A lone phenylalanine sat in a loop at one edge of the site, next to a cysteine and a proline. Beside that loop ran helices bearing hydrophobic side chains, an aspartate and several lysines. The target was a UPF0033 domain-containing protein, and the binder was an antibody Fv. None of these antibodies was made or assayed; every structure and outcome was computed.

The target sequence: MAERQKIDARGAFCPGPLMELIAALKLASIGDEVDVWSSDKGSASDIPAWCAKVGHSVVETSEHDGYWSVVVRKAK

The starting antibody: VH: QVQLVESGPGRVKPSQTLSLTCTVSGDSISSDTANWNWIRQPAGKELEWIGRINSSGRTNYNPSLKSRVTISVDRSKNEFSLTLNSVTAADTAVYFCGRAQHFFAIYYWGQGTLVTVSS VL: AIQMTQSPSTLSASVGDRVTITCRASQDIYSFLAWYQQKPGKAPKLLIYDADDLHSGVPTRFSGSGSGTEFTLTISSLQPDDFASYYCQQFGGGSTFGRGTKVEIK

The predicted pose of the binder on its target:
């Protein structure tokens, strides 16, 4: 079963949320999921765009009180 | 269309505070996807990033200026502002405001305003 | 702070030339780099974002490449409108501009 890692990047340095995602994906296996939390909607919207460019899947996005969650599945 | 216009005094005396305002039209200062930037350029020299502020009020400043810089928003006027304390002649420059969006690149720039620091 | 080394500082070229400008970051900035064009007395204009994505309305003779610490802007066939200064900007930690490259007519 694929593992889901949580990355709390709320209040991270810019462009912290995407940088932490990239670092985690380098260490992940294909099929693993990474749930990235960002307090900045611009960063949260850039994650799906980056994933589409490099070939990863966006499993879901959700809005919470003061942050966004983007779940990415490593596809390559 | 999104437009940004810098305003403020053209001359500031040494040791005083430089204050600039950027008036935004064609977009809301409260946009969740925007980051609002200040940039400066001394005559004939390179661009220097001063800092930015996002919709939640979080700021990020150039470390070399951080002790003197404040960036803030006025949502009621659809503006954001720069305050730079204790200015010297080295702070003489054209000041630009900018709207960053995808991947933090600055898509929209003001035309710039010259601020001269002199007695 | 992440430093950006941009080269060359000045470049003389003729219309039709292939022009290459390089930016090197002092640490890994992944793809978080933009390129701008600036003409005298004007604000910069965005050319490239995310290292290699062409901004809407920018001619296809402009292209970006690179990742990590080494990045290039290429103009495949220089046009008269392209004589200007060019700057990179990194976003891998705060933000820093390169010192610029002035492209002059030969």
């Amino acid at each position: 079963m694929a593992e889901r890692q949580k990355i709390d990047a709320r209040g991270a340095f810019c462009p912290g949320p995407l940088m932490e995602l990239i670092a985690a994906l380098k260490l992940a296996s294909i099929g693993d999921e990474v749930d990235v939390w960002s307090s900045d909607k611009g960063s949260a919207s850039d994650i799906p765009a980056w994933c589409a460019k490099v070939g990863h899947s966006v499993v879901e996005t959700s809005e919470h009180d003061g942050y966004w969650s983007v779940v990415v599945r490593k596809a390559k | 269309q999104v437009q940004l216009v810098e305003s403020g005094p053209g001359r500031v005396k040494p040791s005083q505070t430089l204050s600039l305002t950027c008036t935004v039209s064609g977009d809301s200062i409260s946009s969740d996807t925007a980051n609002w930037n200040w940039i400066r350029q001394p005559a004939g020299k390179e661009l220097e990033w001063i800092g930015r502020i996002n919709s939640s009020g979080r700021t990020n400043y150039n470390p070399s200026l951080k002790s003197r810089v404040t960036i803030s928003v006025d949502r009621s006027k659809n503006e954001f502002s720069l305050t730079l304390n204790s200015v010297t002649a080295a702070d003489t420059a054209v000041y630009f405001c900018g709207r960053a969006q995808h991947f933090f690149a600055i898509y929209y720039w003001g035309q710039g305003t010259l601020v001269t620091v002199s007695s | 702070a992440i430093q950006m080394t941009q080269s060359p500082s000045t470049l003389s070229a003729s219309v039709g030339d292939r022009v290459t400008i390089t930016c090197r970051a002092s640490q890994d900035i992944y793809s978080f780099l933009a390129w701008y064009q600036q003409k005298p007395g004007k604000a910069p204009k965005l050319l490239i974002y995310d290292a290699d994505d062409l901004h809407s309305g920018v001619p296809t003779r402009f292209s970006g490449s690179g990742s990590g610490t080494e990045f290039t802007l290429t103009i495949s066939s220089l046009q008269p409108d392209d004589f200007a200064s060019y700057y990179c900007q990194q976003f891998g930690g705060g933000s820093t501009f390169g010192r610029g490259t002035k492209v002059e007519i030969k």

Antibody residues carry H: or L: for the heavy or light chain and are numbered sequentially along each; target residues have no prefix. Each candidate was compared with the parent sequence, the best design up to that point.

The first candidate, L:F91I, came out ahead in the prediction and became the parent sequence. In CDR-L3, phenylalanine and isoleucine alike only grazed Pro15, so the contacts did not explain the gain.

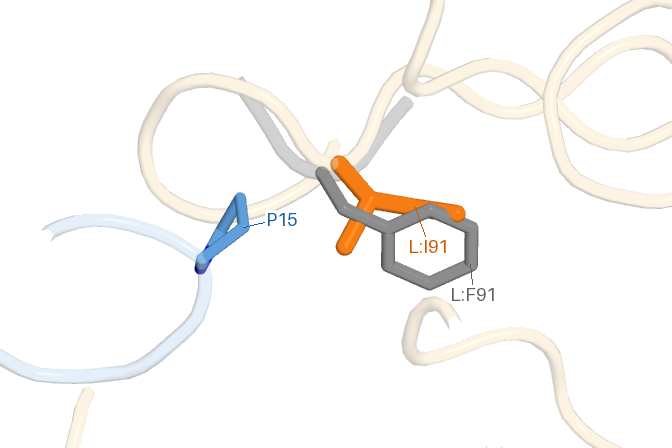
L:F91I beside Pro15, with the old side chain gray, the new one orange and the target's residues blue. Each close-up shows one of several predicted models, with close polar atoms joined by dashes; the text follows the consensus of the predictions, so the two can differ.

With H:F103I, the modelled interaction got much weaker. In CDR-H3, H:Phe103 had packed against Leu18, Asp46, Ala49 and Trp50 while making a backbone hydrogen bond to Asp46. The isoleucine version could not be placed reliably on the target. Perhaps a short, branched side chain could not fill the space of a flat ring.

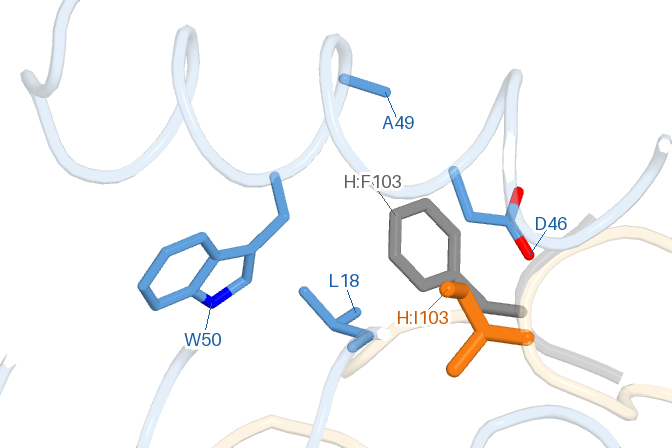
H:F103I with Leu18, Asp46, Ala49 and Trp50.

H:T33R was predicted to be harmful. The CDR-H1 threonine had rested against Lys41, and arginine brought a positive charge close to that lysine, making repulsion a plausible cause.

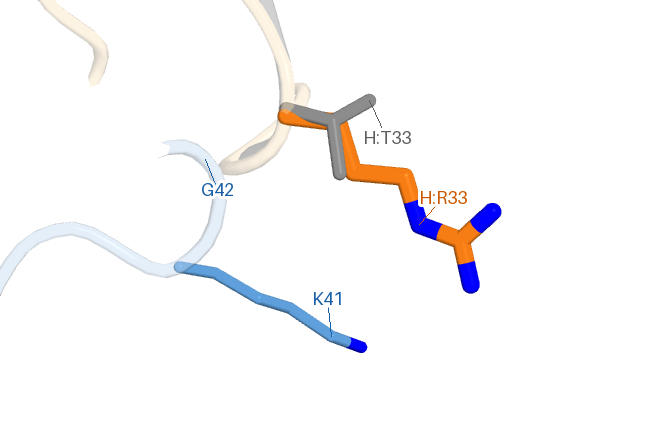
H:T33R near Lys41 and Gly42.

H:S31N + H:N35F + L:G92A ranked about level with the parent sequence and was not kept. H:31 had no lasting target contact either way. H:Phe35 packed on Cys14, which asparagine had only brushed, and L:Ala92 settled against Met19, which glycine had hardly reached. The extra packing brought no net predicted benefit.

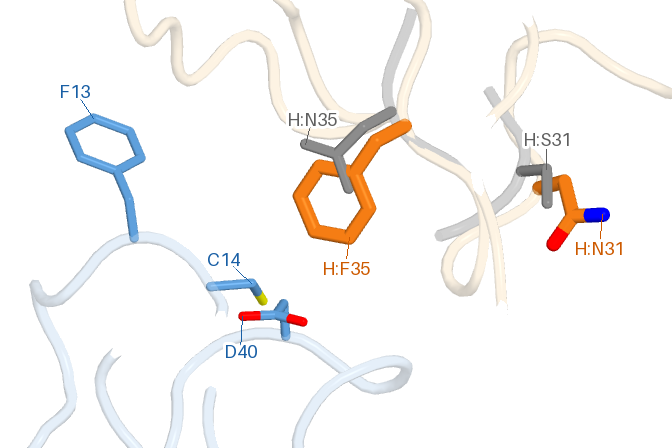
H:N35F and H:S31N with Phe13, Cys14 and Asp40.

H:F103H ranked lower. Histidine only skimmed Leu18 and Trp50, losing the phenylalanine's packing and its backbone hydrogen bond to Asp46. A smaller, more polar ring seemed a poor match for this largely hydrophobic patch.

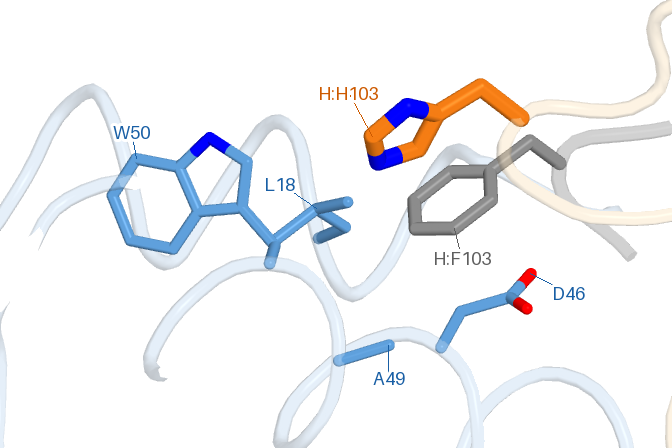
H:F103H with Leu18, Asp46, Ala49 and Trp50.

The modelled interaction got stronger with H:S56Q + H:N60D + L:G92A, and all three edits were carried forward. In CDR-H2, the longer H:Gln56 hydrogen-bonded to the backbone of Ser39, where serine had held no steady contact. H:Asp60 lay against Phe13 as asparagine had, and L:Ala92 again packed on Met19. The new hydrogen bond was an attractive explanation, but no edit was isolated.

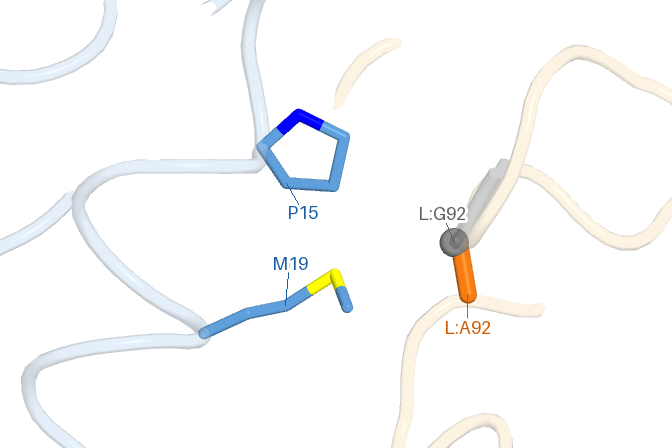
L:G92A beside Pro15 and Met19.

H:F104L was predicted to be harmless but no improvement, and was dropped. In CDR-H3, leucine kept the packing on Cys14 and gave up Pro15. Elsewhere, H:Phe103 gained packing on Leu18, while H:Arg52 lost its hold on Phe13 and the Cys14 backbone, and L:Asp28 lost its salt bridge to Lys26. A ring appeared dispensable at H:104.

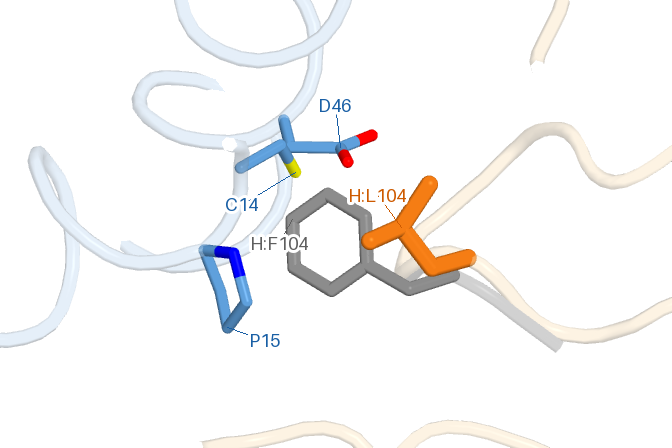
H:F104L with Cys14, Pro15 and Asp46.

H:F103I + L:D53K + L:A92S came out far behind in the prediction, with no trustworthy bound structure. The edits removed the ring at H:103, reversed a charge that had paired with Lys53, and put a polar group where alanine had met Met19. Since H:F103I alone had already been very costly, the other edits could not be judged.

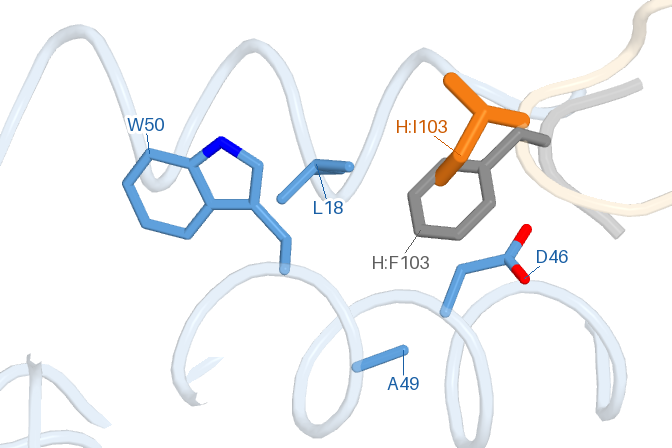
H:F103I with Leu18, Asp46, Ala49 and Trp50.

H:S55Y left the modelled interaction essentially unchanged and was not retained. The CDR-H2 serine had made no consistent contact, and even the much larger tyrosine only brushed Ser39 and Lys41.

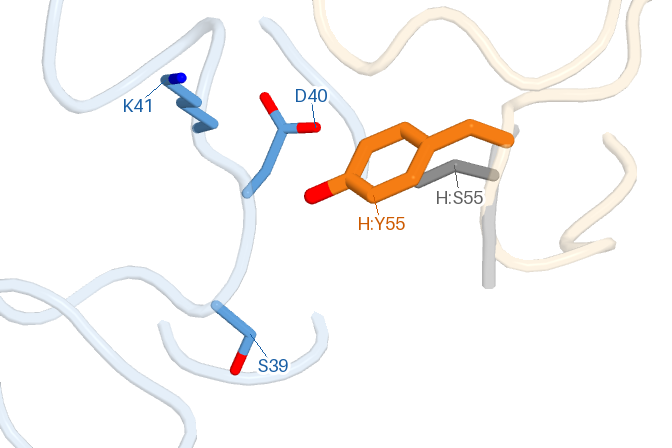
H:S55Y near Ser39, Asp40 and Lys41.

H:T33R + H:G57E + H:F103H ranked far lower. H:Arg33 gave up the threonine's packing on Lys41 for a glancing touch on Ser45, and H:57 stayed off the target. H:His103 packed on Cys14, Pro15 and Asp46 and hydrogen-bonded to Asp46, but had left Ala49 and Trp50. A new backbone hydrogen bond between H:Asp32 and Gly42 did not rescue a combination containing two edits already unfavorable on their own.

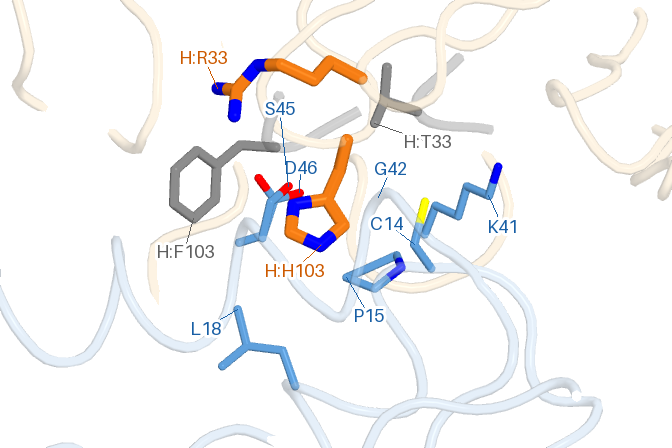
H:F103H and H:T33R with Cys14, Pro15, Lys41, Ser45 and Asp46.

H:F103H by itself, now on the updated parent sequence, again weakened the modelled interaction. Histidine made only faint contact with Asp46 and none with Ala49 or Trp50. Its placement had varied between candidates, but it never reproduced the phenylalanine's fit.

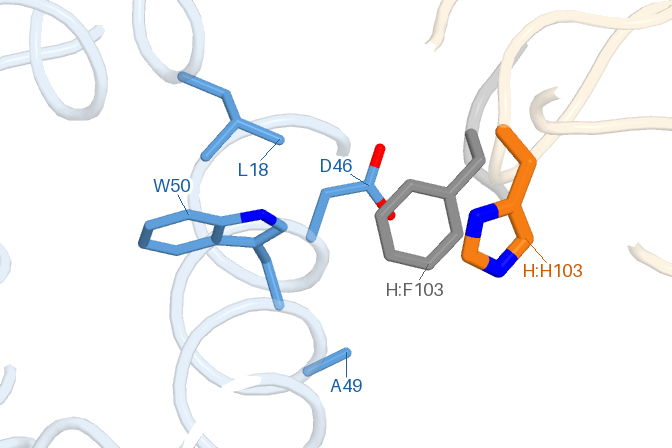
H:F103H with Leu18, Asp46, Ala49 and Trp50.

H:S55Y + H:H102S + L:I91L was predicted to be helpful and became the parent sequence. H:Tyr55 lightly touched Ser39, Lys41 and Trp68, where serine had been out of contact. H:Ser102 gave up the histidine's hydrogen bond to Asp46, and L:Leu91 grazed Pro15 as isoleucine had. Tyrosine alone had been neutral, so the other edits or the combination presumably mattered, though the contacts did not show how.

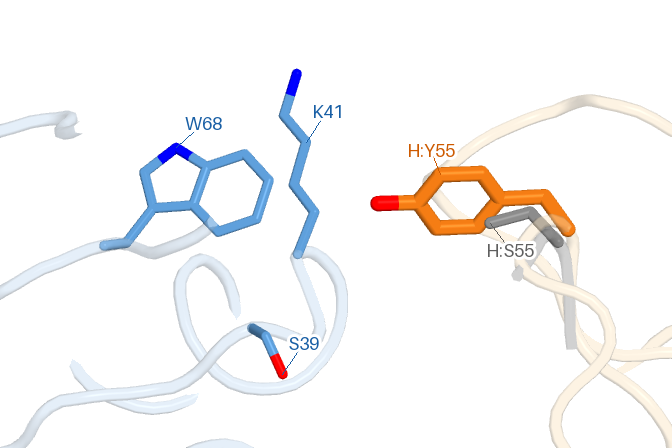
H:S55Y with Ser39, Lys41 and Trp68.

L:D50E fell far behind in the prediction. In CDR-L2, glutamate kept the aspartate's salt bridge and backbone hydrogen bond with Lys53, and added packing on it. H:Tyr55 also gained a hydrogen bond to the Lys41 backbone. However, H:Phe103 lost its bond to Asp46 and its packing on Trp50, and H:Phe104 left Cys14. One extra methylene may have shifted the antibody enough to unseat CDR-H3.

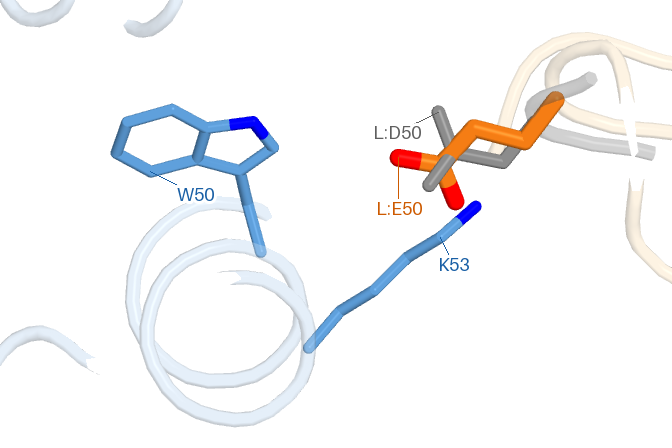
L:D50E beside Trp50 and Lys53.

For H:S102L + H:F103M, the modelled interaction got weaker. H:Leu102, like serine, sat only loosely by Asp46, while also brushing Ala49. H:Met103 kept the backbone hydrogen bond and packed on Leu18 and Asp46, but missed Ala49 and Trp50; H:Asp32 gained a backbone bond with Gly42. Losing the ring was the likelier cause, although the edits were not separated.

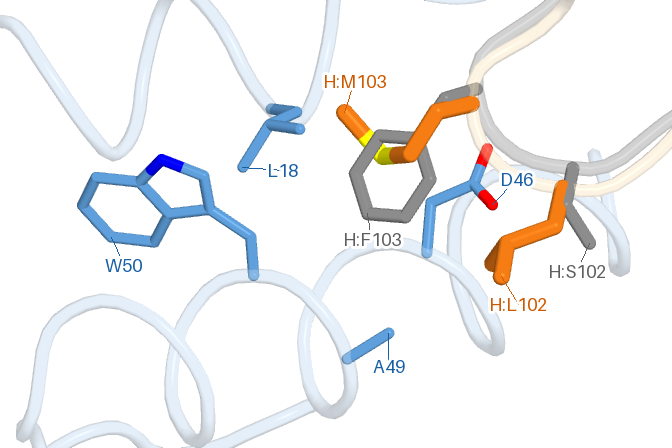
H:F103M and H:S102L with Leu18, Asp46, Ala49 and Trp50.

H:D32N + H:R52V was predicted to be harmful. H:Asn32 still packed on Lys41, but a backbone hydrogen bond replaced the salt bridge. H:Val52 stayed against Phe13 without the arginine's hydrogen bond to the Cys14 backbone, and H:Phe104 traded Pro15 for Phe13. Either lost polar link could have been responsible.

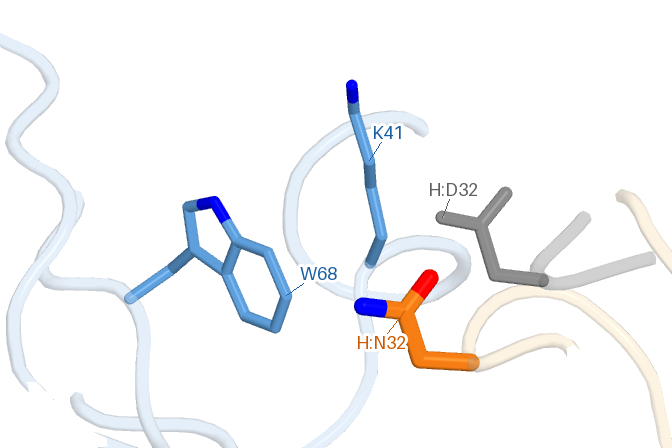
H:D32N near Lys41 and Trp68.

H:D60L + H:F104M ranked higher, and both edits entered the parent sequence. H:Leu60 packed on Phe13 as aspartate had, while H:Met104 held Cys14 and released Pro15. H:Arg52 and H:Asn54 stopped packing on Phe13. A hydrocarbon side chain should suit that aromatic ring better than a carboxylate, but the credit belonged to the pair.

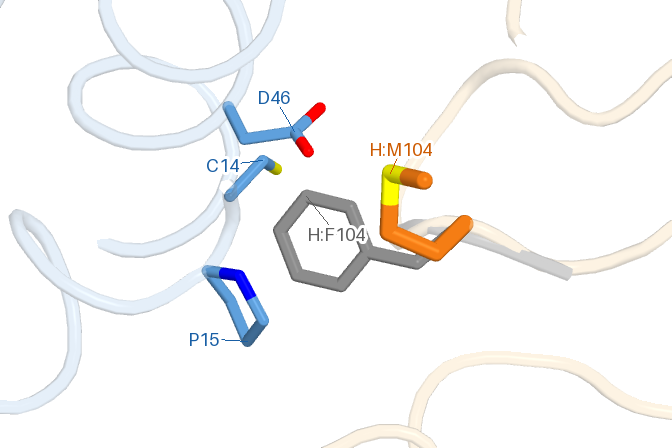
H:F104M with Cys14, Pro15 and Asp46.

L:A92N made the modelled interaction much weaker. In this parent sequence alanine only grazed Pro15 and Met19, and asparagine did the same, so the contacts left the drop unexplained. A larger, polar amide may have been awkward beside these nonpolar residues.

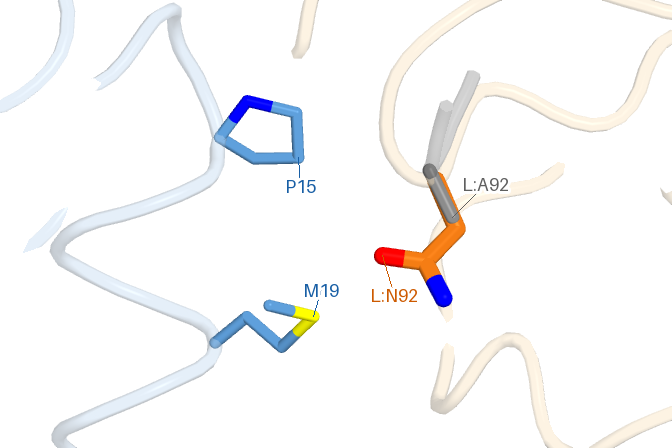
L:A92N beside Pro15 and Met19.

H:Q56S + H:R58L came out behind in the prediction. Serine lost the glutamine's hydrogen bond to the Ser39 backbone, and leucine still packed on Phe13 but lost the arginine's bond to the Gly11 backbone. Long polar side chains seemed useful for reaching these loops, though their separate contributions were unknown.

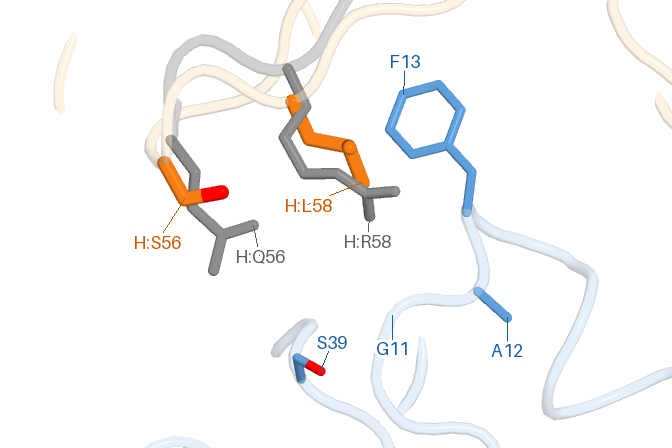
H:R58L and H:Q56S with Gly11, Ala12, Phe13 and Ser39.

The best design overall was therefore the one that took in H:D60L + H:F104M. Relative to the start it carried H:S55Y + H:S56Q + H:N60L + H:H102S + H:F104M + L:F91L + L:G92A. It ranked far higher in the prediction, with a confidently modelled interface.

Its sequence: VH: QVQLVESGPGRVKPSQTLSLTCTVSGDSISSDTANWNWIRQPAGKELEWIGRINYQGRTLYNPSLKSRVTISVDRSKNEFSLTLNSVTAADTAVYFCGRAQSFMAIYYWGQGTLVTVSS VL: AIQMTQSPSTLSASVGDRVTITCRASQDIYSFLAWYQQKPGKAPKLLIYDADDLHSGVPTRFSGSGSGTEFTLTISSLQPDDFASYYCQQLAGGSTFGRGTKVEIK

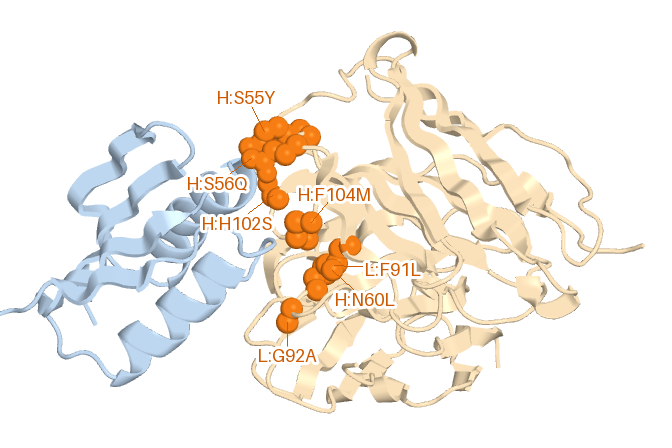
The whole final complex, with the target pale blue, the binder pale orange and side chains that differ from the start as orange spheres.

What did this target want? Above all, the predictions favored phenylalanine at H:103, lying across Leu18, Ala49 and Trp50 with a backbone hydrogen bond to Asp46. Every candidate that replaced it ranked lower. Nonpolar packing continued around it, with H:Met104 on Cys14, H:Leu60 on Phe13, and the unedited L:Tyr30 and L:Phe32 on Met19 and Ile22.

At the edges, the favored design met lysines with aspartates: H:Asp32 at Lys41, L:Asp28 at Lys26, and L:Asp50, L:Asp52 and L:Asp53 at Lys53. Its long polar side chains reached the target's backbone, with H:Arg52 at Cys14, H:Tyr55 at Lys41, H:Gln56 at Ser39 and H:Arg58 at Gly11. The predictions also favored an aliphatic residue at L:91 and a small one at L:92. They argued against arginine at H:33 near Lys41, asparagine at L:92, and lengthening L:Asp50 to glutamate, even with its charge preserved.